Mutations in an antibody Fv against a DUF3253 domain-containing protein

The target was a DUF3253 domain-containing protein from Sneathiella: MTDARNKSDDEATSPAEEDPVIGYILRAVSSGKDVAPQEIAAAIAADRAKPTAPEDIWRKYMTAVRQQAIHLARQDKLLIIRKGEVADPNDFKGLYKLRKVSSD

The starting Fv, numbered sequentially along each of its heavy and light chains, was: VH: EVQLVESGGGLVQPGGSLKLSCAASGFTFSDYYMNWVRQAPGKGLEWVARIKNKEFDYDTYYADSVKDRFTISRDDSKNTAYLQMNNLKTEDTAVYYCARLLKYQPYPLDYWGQGTLVTVSS VL: QTVVTQEPSLTVSPGGTVTLTCGSSTGAVTFPHLPNWVQQKPGQAPRGLIGSTDNRASGTPARFSGSLLGGKAALTLSGVQPEDEAEYYCLLRYRGQRVFGGGTKLTVL

A model of the two together, with the target as the first chain:
Amino acid sequence: MTDARNKSDDEATSPAEEDPVIGYILRAVSSGKDVAPQEIAAAIAADRAKPTAPEDIWRKYMTAVRQQAIHLARQDKLLIIRKGEVADPNDFKGLYKLRKVSSD
Amino acid sequence: EVQLVESGGGLVQPGGSLKLSCAASGFTFSDYYMNWVRQAPGKGLEWVARIKNKEFDYDTYYADSVKDRFTISRDDSKNTAYLQMNNLKTEDTAVYYCARLLKYQPYPLDYWGQGTLVTVSS
Amino acid sequence: QTVVTQEPSLTVSPGGTVTLTCGSSTGAVTFPHLPNWVQQKPGQAPRGLIGSTDNRASGTPARFSGSLLGGKAALTLSGVQPEDEAEYYCLLRYRGQRVFGGGTKLTVL
């Protein structure tokens, strides 16, 4: 339902842009290696954090990386890897890596 | 084929100005951040500046040694990056390279130009 | 003042294995430093070999590998070839800054 309470020049029901975190994830796994989410968080921080931010600011992106990784895995667009095996995106805890889905 | 070609180098006196260009071809320029790196004669590499792409509002970053004297810019319609160098000093004498960095920057500075020589001398 | 330190020179025989290291004056090198390795042969422009610790650029031979080792970034060449004789630079990220090491001159004898 379109609603007029927030009409603005930018509000035209444009297609939602993909969350930029998805781009970082898919780029990181594109080589086919298993990638730690910390590496992805660091890439995001390198682009988006202010130069004055603390050196550990990358940690602030870890939740966003996890959320988007789960979103992609539920759509079969990404694999979540724990201890070398594909994990259930709906129920996993602890350390994980990300792997691209092979599409032949 | 990926190519980066620097131009605009030359001899200039201290306090002078030069503008360098880096013409790019063979790739989607708008997907890349652009960097300037310099190398003084007989010395190692020194990172000078970076400009991000449109997605990041063309944000710029500078080494402390050149901050407030140098300005990096780009024109995506011409596939060209620029380095405006003002108030040049003898220690700015170097070969200036441009190098590309695919957006989401954890990846290598894979391709570099051949460089253009800037000599700052009285 | 942030300093990135590399061995000034190393020598390796063809077919041998050598590891170049890259240390930071600020402490251990970790993944947020996004270590890059750049090769420069005499009289030539540089080329990027490896980014973000261990990601080979397209066209980087498989004998080049990157890692974090003992609090430093490391570039390992296994099965060194005569054409690998070059200067190798490490580049580390510090917030909005990037700092090159002094370079390692690799001689293949």

All structures and outcomes here were computed, and none was measured in an experiment.

The first candidate carried heavy Y33N and heavy K52Y, and following these mutations the binder was predicted to bind much less tightly. Heavy Tyr33 in CDR-H1 and heavy Lys52 in CDR-H2 had both rested against target Asp47 and hydrogen-bonded to it, the lysine through the target's backbone. The mutant could not be placed reliably on the target. Disturbing two partners of one aspartate was a plausible cause, though neither mutation could be blamed alone.

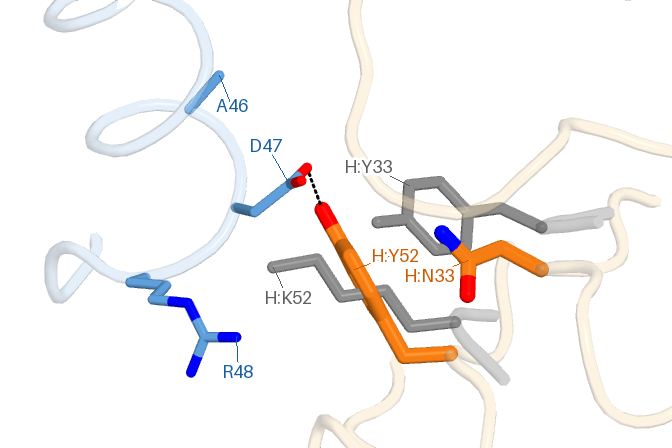
Heavy Y33N and K52Y are shown near target Ala46, Asp47 and Arg48, with old side chains gray, new ones orange and target residues blue. Dashes in these pictures mark polar contacts in a single prediction; only those that persist from model to model count as bonds in the text.

For the heavy P106L variant, predicted binding improved greatly. The proline, in CDR-H3, had made no lasting contact, whereas the leucine lay against target Tyr24, Arg27, Ala28 and Ala43. Light Leu34 also gained contact with target Ala42. The larger nonpolar side chain probably filled a space on this helical surface that proline had left open. This became the best design so far.

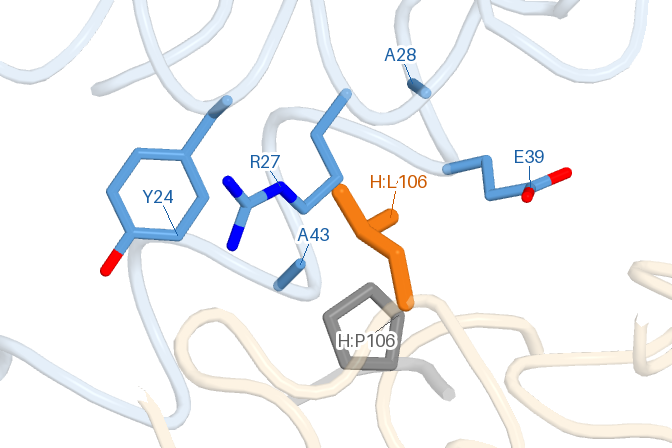
Heavy P106L is shown with target Tyr24, Arg27, Ala28, Glu39 and Ala43.

Taken together, heavy K103Y and light D54S appeared to disfavor binding strongly in the model. Heavy Lys103 in CDR-H3 had leaned on target Arg27, while the tyrosine only grazed target Asp47. In CDR-L2, the serine replaced a salt bridge to target Lys33 with a hydrogen bond. Heavy Glu55 also lost its salt bridge to target Arg48, suggesting a wider shift. This candidate alone could not show which mutation was responsible.

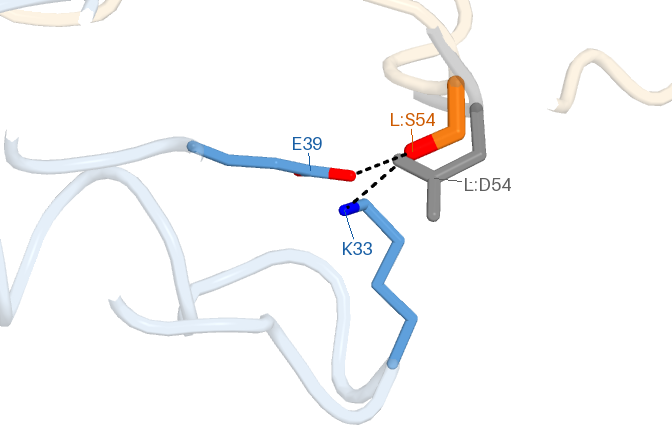
Light D54S is shown beside target Lys33 and Glu39.

Following heavy L102Q and heavy L106R, both in CDR-H3, the binder was expected to bind less tightly. The glutamine lost the contact that heavy Leu102 had made with target Arg27. The arginine formed a salt bridge with target Glu39 and a hydrogen bond to the backbone of target Ala28, but gave up target Tyr24, Arg27 and Ala43. The new polar bonds apparently did not repay the lost packing.

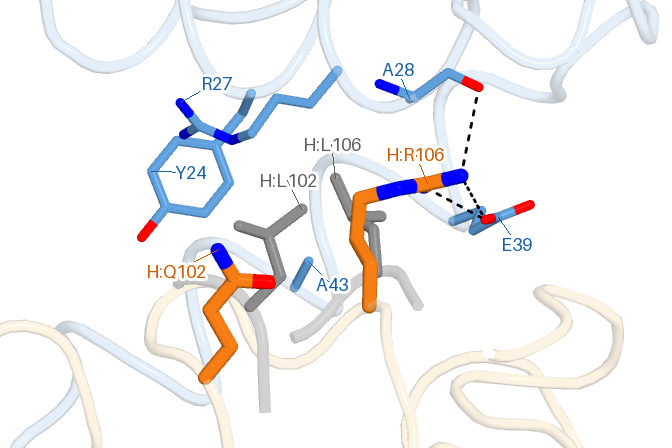
Heavy L102Q and L106R are shown with target Tyr24, Arg27, Ala28, Glu39 and Ala43.

For the heavy Y33F variant, modelled binding deteriorated sharply. This mutation removed only a hydroxyl group. The ring still lay against target Asp47, but its hydrogen bond was gone, as were the salt bridges from heavy Lys52 to target Asp47 and from heavy Glu55 to target Arg48. A carboxylate covered by a binder needs hydrogen-bond donors in place of water, and the hydroxyl probably met that need.

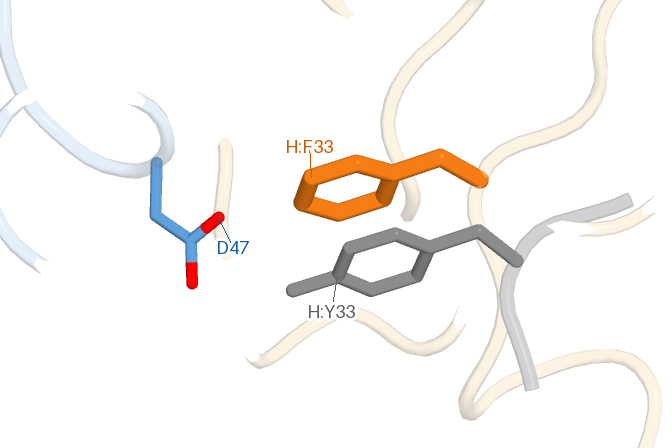
Heavy Y33F is shown next to target Asp47.

As a pair, heavy Y104L and light D54H appeared to weaken predicted binding greatly. Heavy Tyr104 in CDR-H3 had covered target Gly23, Tyr24 and Arg27, and the leucine no longer reached the glycine. The histidine hydrogen-bonded to target Glu39, but the salt bridge from light Asp54 to target Lys33 was lost. Either change could have contributed.

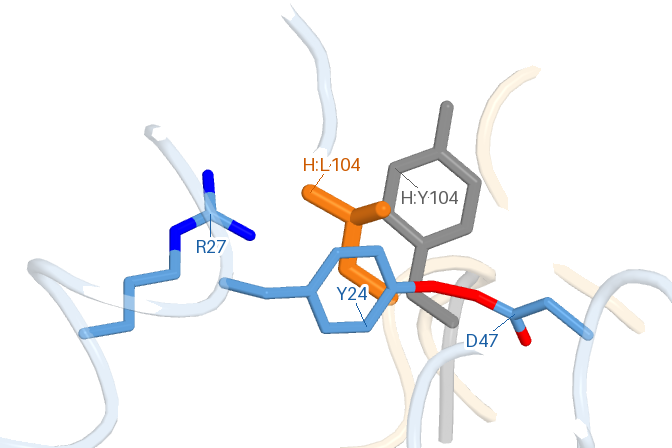
Heavy Y104L is shown near target Tyr24, Arg27 and Asp47, with the old binder laid onto the new pose.

Following heavy F56R, the binder was predicted to hold the target less tightly. Heavy Phe56 in CDR-H2 had rested on target Asp47 and Arg48. The new arginine kept only the contact with target Arg48, bringing two positive charges close together. Repulsion and reduced packing were the likely costs.

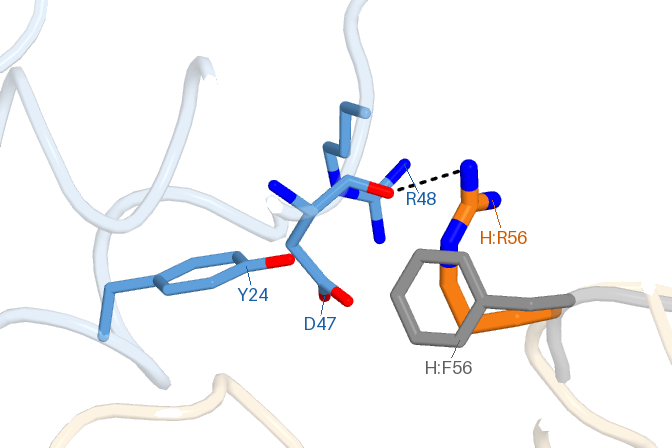
Heavy F56R is shown with target Tyr24, Asp47 and Arg48.

For the heavy Y104R variant, computed binding deteriorated severely. No dependable structure of the complex emerged, so the new contacts were unknown. The tyrosine had lain against target Arg27, and a flexible, positively charged side chain was probably a poor substitute for a flat ring in that setting.

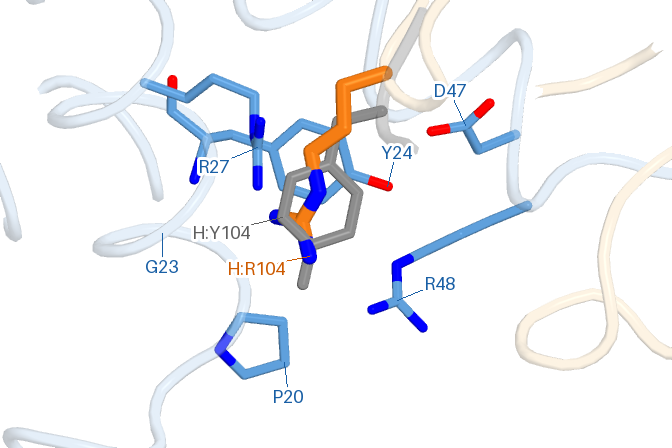
Heavy Y104R is shown among target Pro20, Gly23, Tyr24, Arg27, Asp47 and Arg48.

In combination, heavy K52N and heavy Y104F were predicted to disfavor binding strongly. Heavy Lys52 had held target Asp47 through a salt bridge and a hydrogen bond to its backbone, and the shorter asparagine hardly reached it. The phenylalanine preserved the tyrosine's contacts with target Gly23, Tyr24 and Arg27. That pointed toward the loss of the lysine, although a role for the missing hydroxyl could not be excluded.

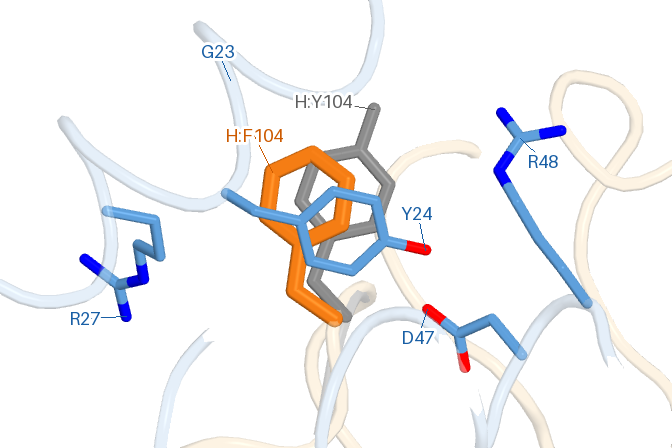
Heavy Y104F is shown with target Gly23, Tyr24, Arg27, Asp47 and Arg48.

Following heavy Y107G, the binder was expected to bind far less tightly. This CDR-H3 tyrosine had lain along target Arg27 and hydrogen-bonded to target Ser30 and to the backbone of target Arg27 and Ser31. Glycine left only a faint contact with the arginine, and neighbouring heavy Leu106 came away from target Tyr24 and Arg27. Removing the ring may therefore have loosened the loop as well.

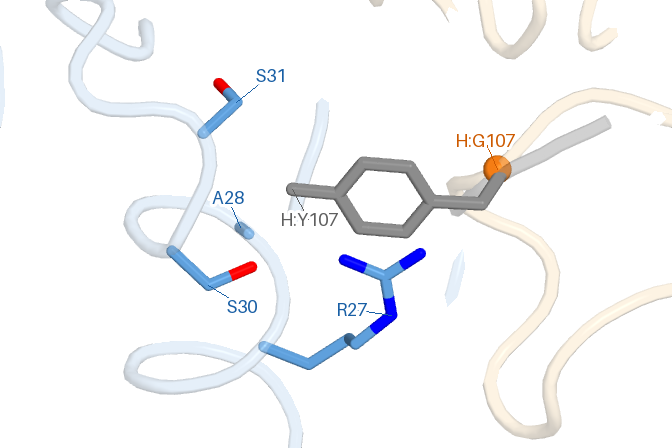
Heavy Y107G is shown beside target Arg27, Ala28, Ser30 and Ser31.

For the heavy Y104S variant, predicted binding fell steeply. The serine still touched target Tyr24, and its backbone hydrogen-bonded to target Asp47, but it left target Gly23 and Arg27 uncovered. A glycine in a helix exposes a flat patch that a ring can cover, and of the replacements tried here only phenylalanine had been seen to reach it.

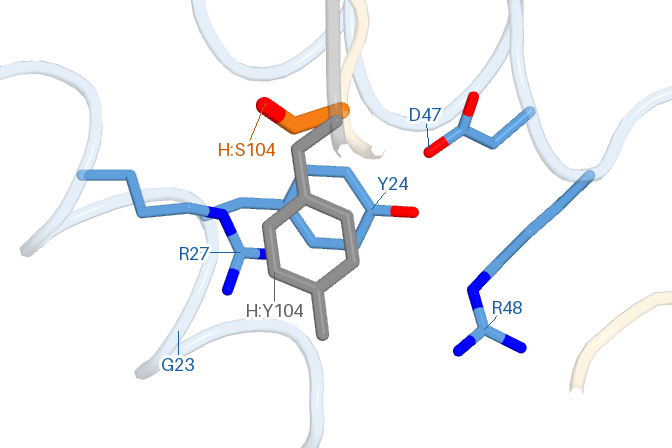
Heavy Y104S is shown near target Gly23, Tyr24, Arg27, Asp47 and Arg48.

Taken together, heavy F56L and light R93Y appeared to favor binding in the model. The leucine kept the phenylalanine's contacts with target Asp47 and Arg48. In CDR-L3, the tyrosine rested on target Ala46, as the arginine had, and added a hydrogen bond to its backbone. That bond was a plausible source of the gain, but neither mutation was tested alone. The gain came even though heavy Lys52 lost its salt bridge to target Asp47. Both mutations joined heavy P106L in the best design so far.

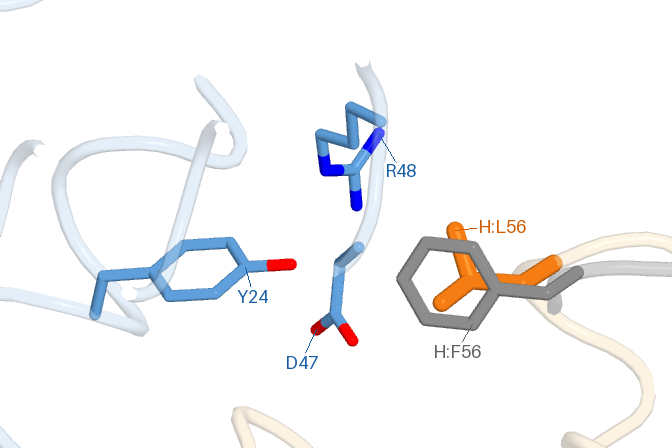
Heavy F56L is shown with target Tyr24, Asp47 and Arg48.

Following heavy K103E and light F31H, the binder was predicted to bind much less tightly. The backbone of heavy Lys103 had hydrogen-bonded to target Arg27, and the glutamate made a salt bridge there instead. In CDR-L1, the histidine touched target Gln38 and Glu39 just as the phenylalanine had. These contacts did not explain so large a loss.

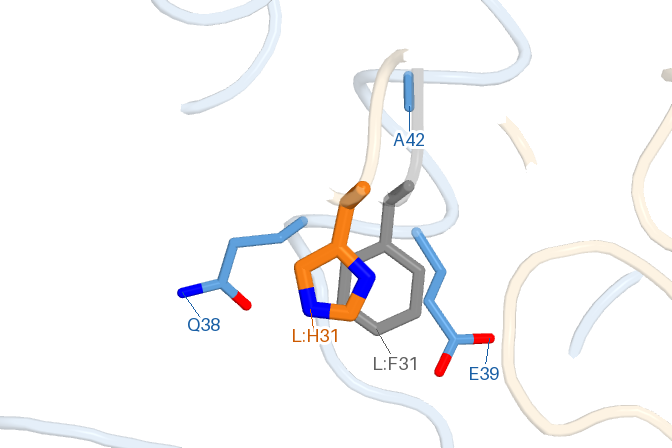
Light F31H is shown beside target Gln38, Glu39 and Ala42.

For the variant with light D54S alone, predicted binding stayed about the same. The salt bridge to target Lys33 became a hydrogen bond, but a negative charge near target Glu39 was removed, and light Ser52 gained a hydrogen bond to that glutamate. These effects may have cancelled, and the mutation was not kept. The result suggested that heavy K103Y had caused the loss when the two were paired, although the surrounding design had since changed.

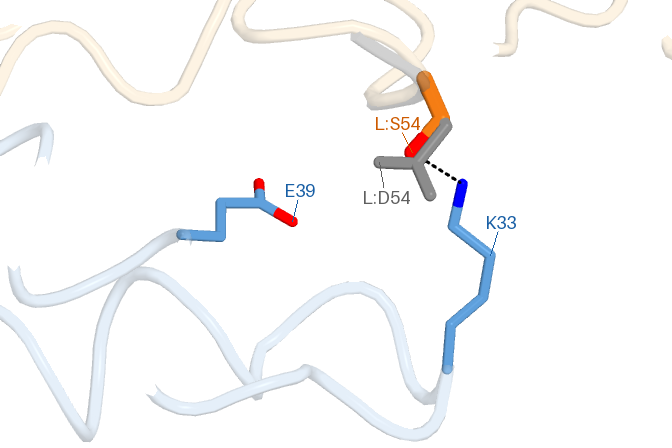
Light D54S is shown with target Lys33 and Glu39.

Taken on its own, light R95N appeared neutral for modelled binding. The CDR-L3 arginine had hydrogen-bonded to the backbone of target Pro51 and Ala53, while the asparagine simply rested against the proline. Bonds to this target loop seemed to add little, perhaps because water could satisfy the same groups. The arginine stayed.

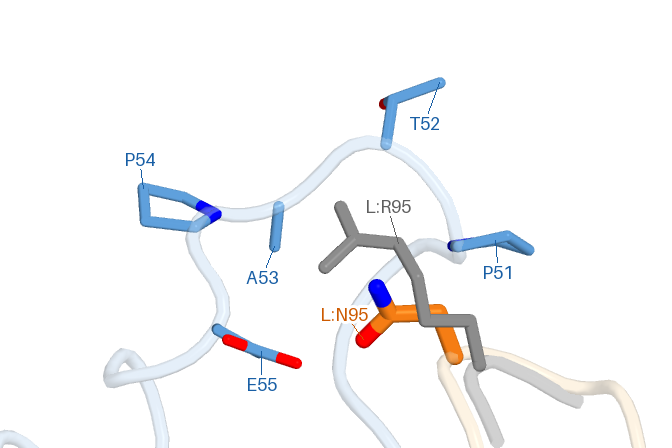
Light R95N is shown along the target stretch from Pro51 to Glu55.

Following heavy Q105G and light P32A, the binder was expected to bind less tightly. Heavy Gln105 in CDR-H3 had hydrogen-bonded to target Asp47, and light Pro32 in CDR-L1 had sat against target Ala42 and Trp58. Both smaller replacements made only glancing contact. A polar bond and a nonpolar contact were thus lost together, and their costs could not be separated.

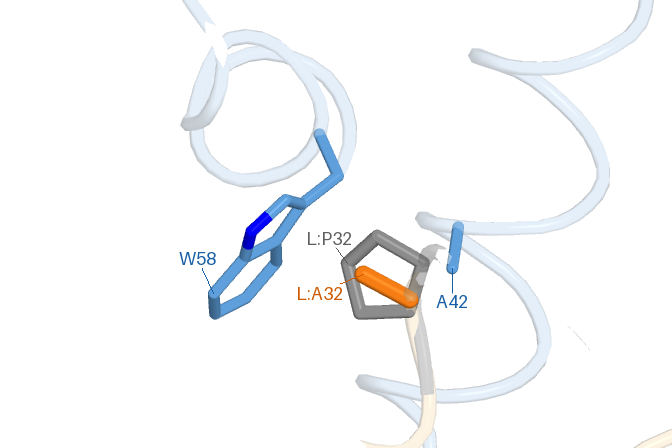
Light P32A is shown next to target Ala42 and Trp58.

For the heavy L102E variant, predicted binding improved. The glutamate kept the leucine's packing against target Arg27 and added a salt bridge to it. That apparently outweighed the loss of hydrogen bonds from heavy Lys103 to target Arg27 and from heavy Tyr107 to target Ser30. The similarly sized but neutral glutamine had made no lasting contact in an earlier double mutant, consistent with a role for the charge. The mutation was kept.

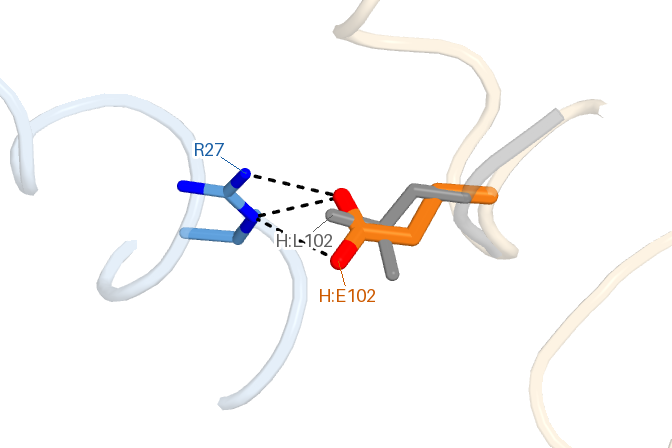
Heavy L102E is shown beside target Arg27.

The best design overall carried heavy F56L, L102E and P106L together with light R93Y. Its interface was modelled with confidence, and it was predicted to bind far better than the start. Its sequence was: VH: EVQLVESGGGLVQPGGSLKLSCAASGFTFSDYYMNWVRQAPGKGLEWVARIKNKELDYDTYYADSVKDRFTISRDDSKNTAYLQMNNLKTEDTAVYYCARLEKYQLYPLDYWGQGTLVTVSS VL: QTVVTQEPSLTVSPGGTVTLTCGSSTGAVTFPHLPNWVQQKPGQAPRGLIGSTDNRASGTPARFSGSLLGGKAALTLSGVQPEDEAEYYCLLYYRGQRVFGGGTKLTVL

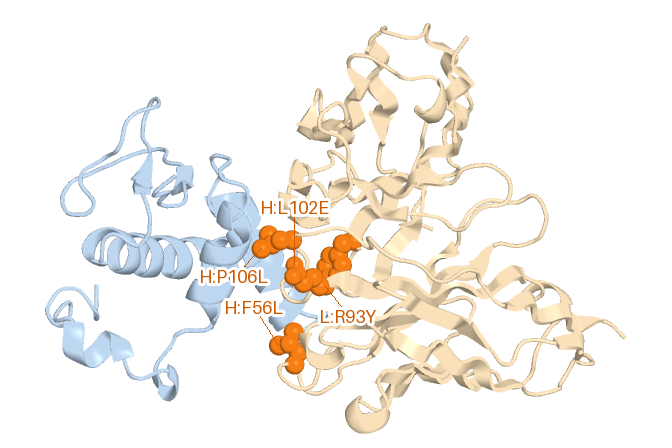
The whole final complex is shown with the target pale blue, the binder pale orange and the side chains that differ from the start as orange spheres.

In sum, the predictions favored a binder that engaged two helical patches. Around target Tyr24 and Arg27, they favored close packing from CDR-H3: a nonpolar leucine at heavy 106, tyrosines at heavy 104 and 107, and a glutamate at heavy 102 to pair with the arginine. Around target Ala46, Asp47 and Arg48, they favored hydrogen-bond donors, most clearly the hydroxyl of heavy Tyr33, with an uncharged, nonpolar side chain at heavy 56. Heavy Lys52, heavy Gln105 and light Tyr93 supplied further donors, although the evidence for each came from paired mutations. Light 54 and 95 each tolerated a small polar replacement.

The predictions argued against shrinking the CDR-H3 tyrosines, removing donors around target Asp47, and putting arginine at heavy 56 or 104, close to the target's own arginines. A new salt bridge was no guarantee of a better candidate, and the one that came with a predicted gain was added while the packing at that position stayed intact.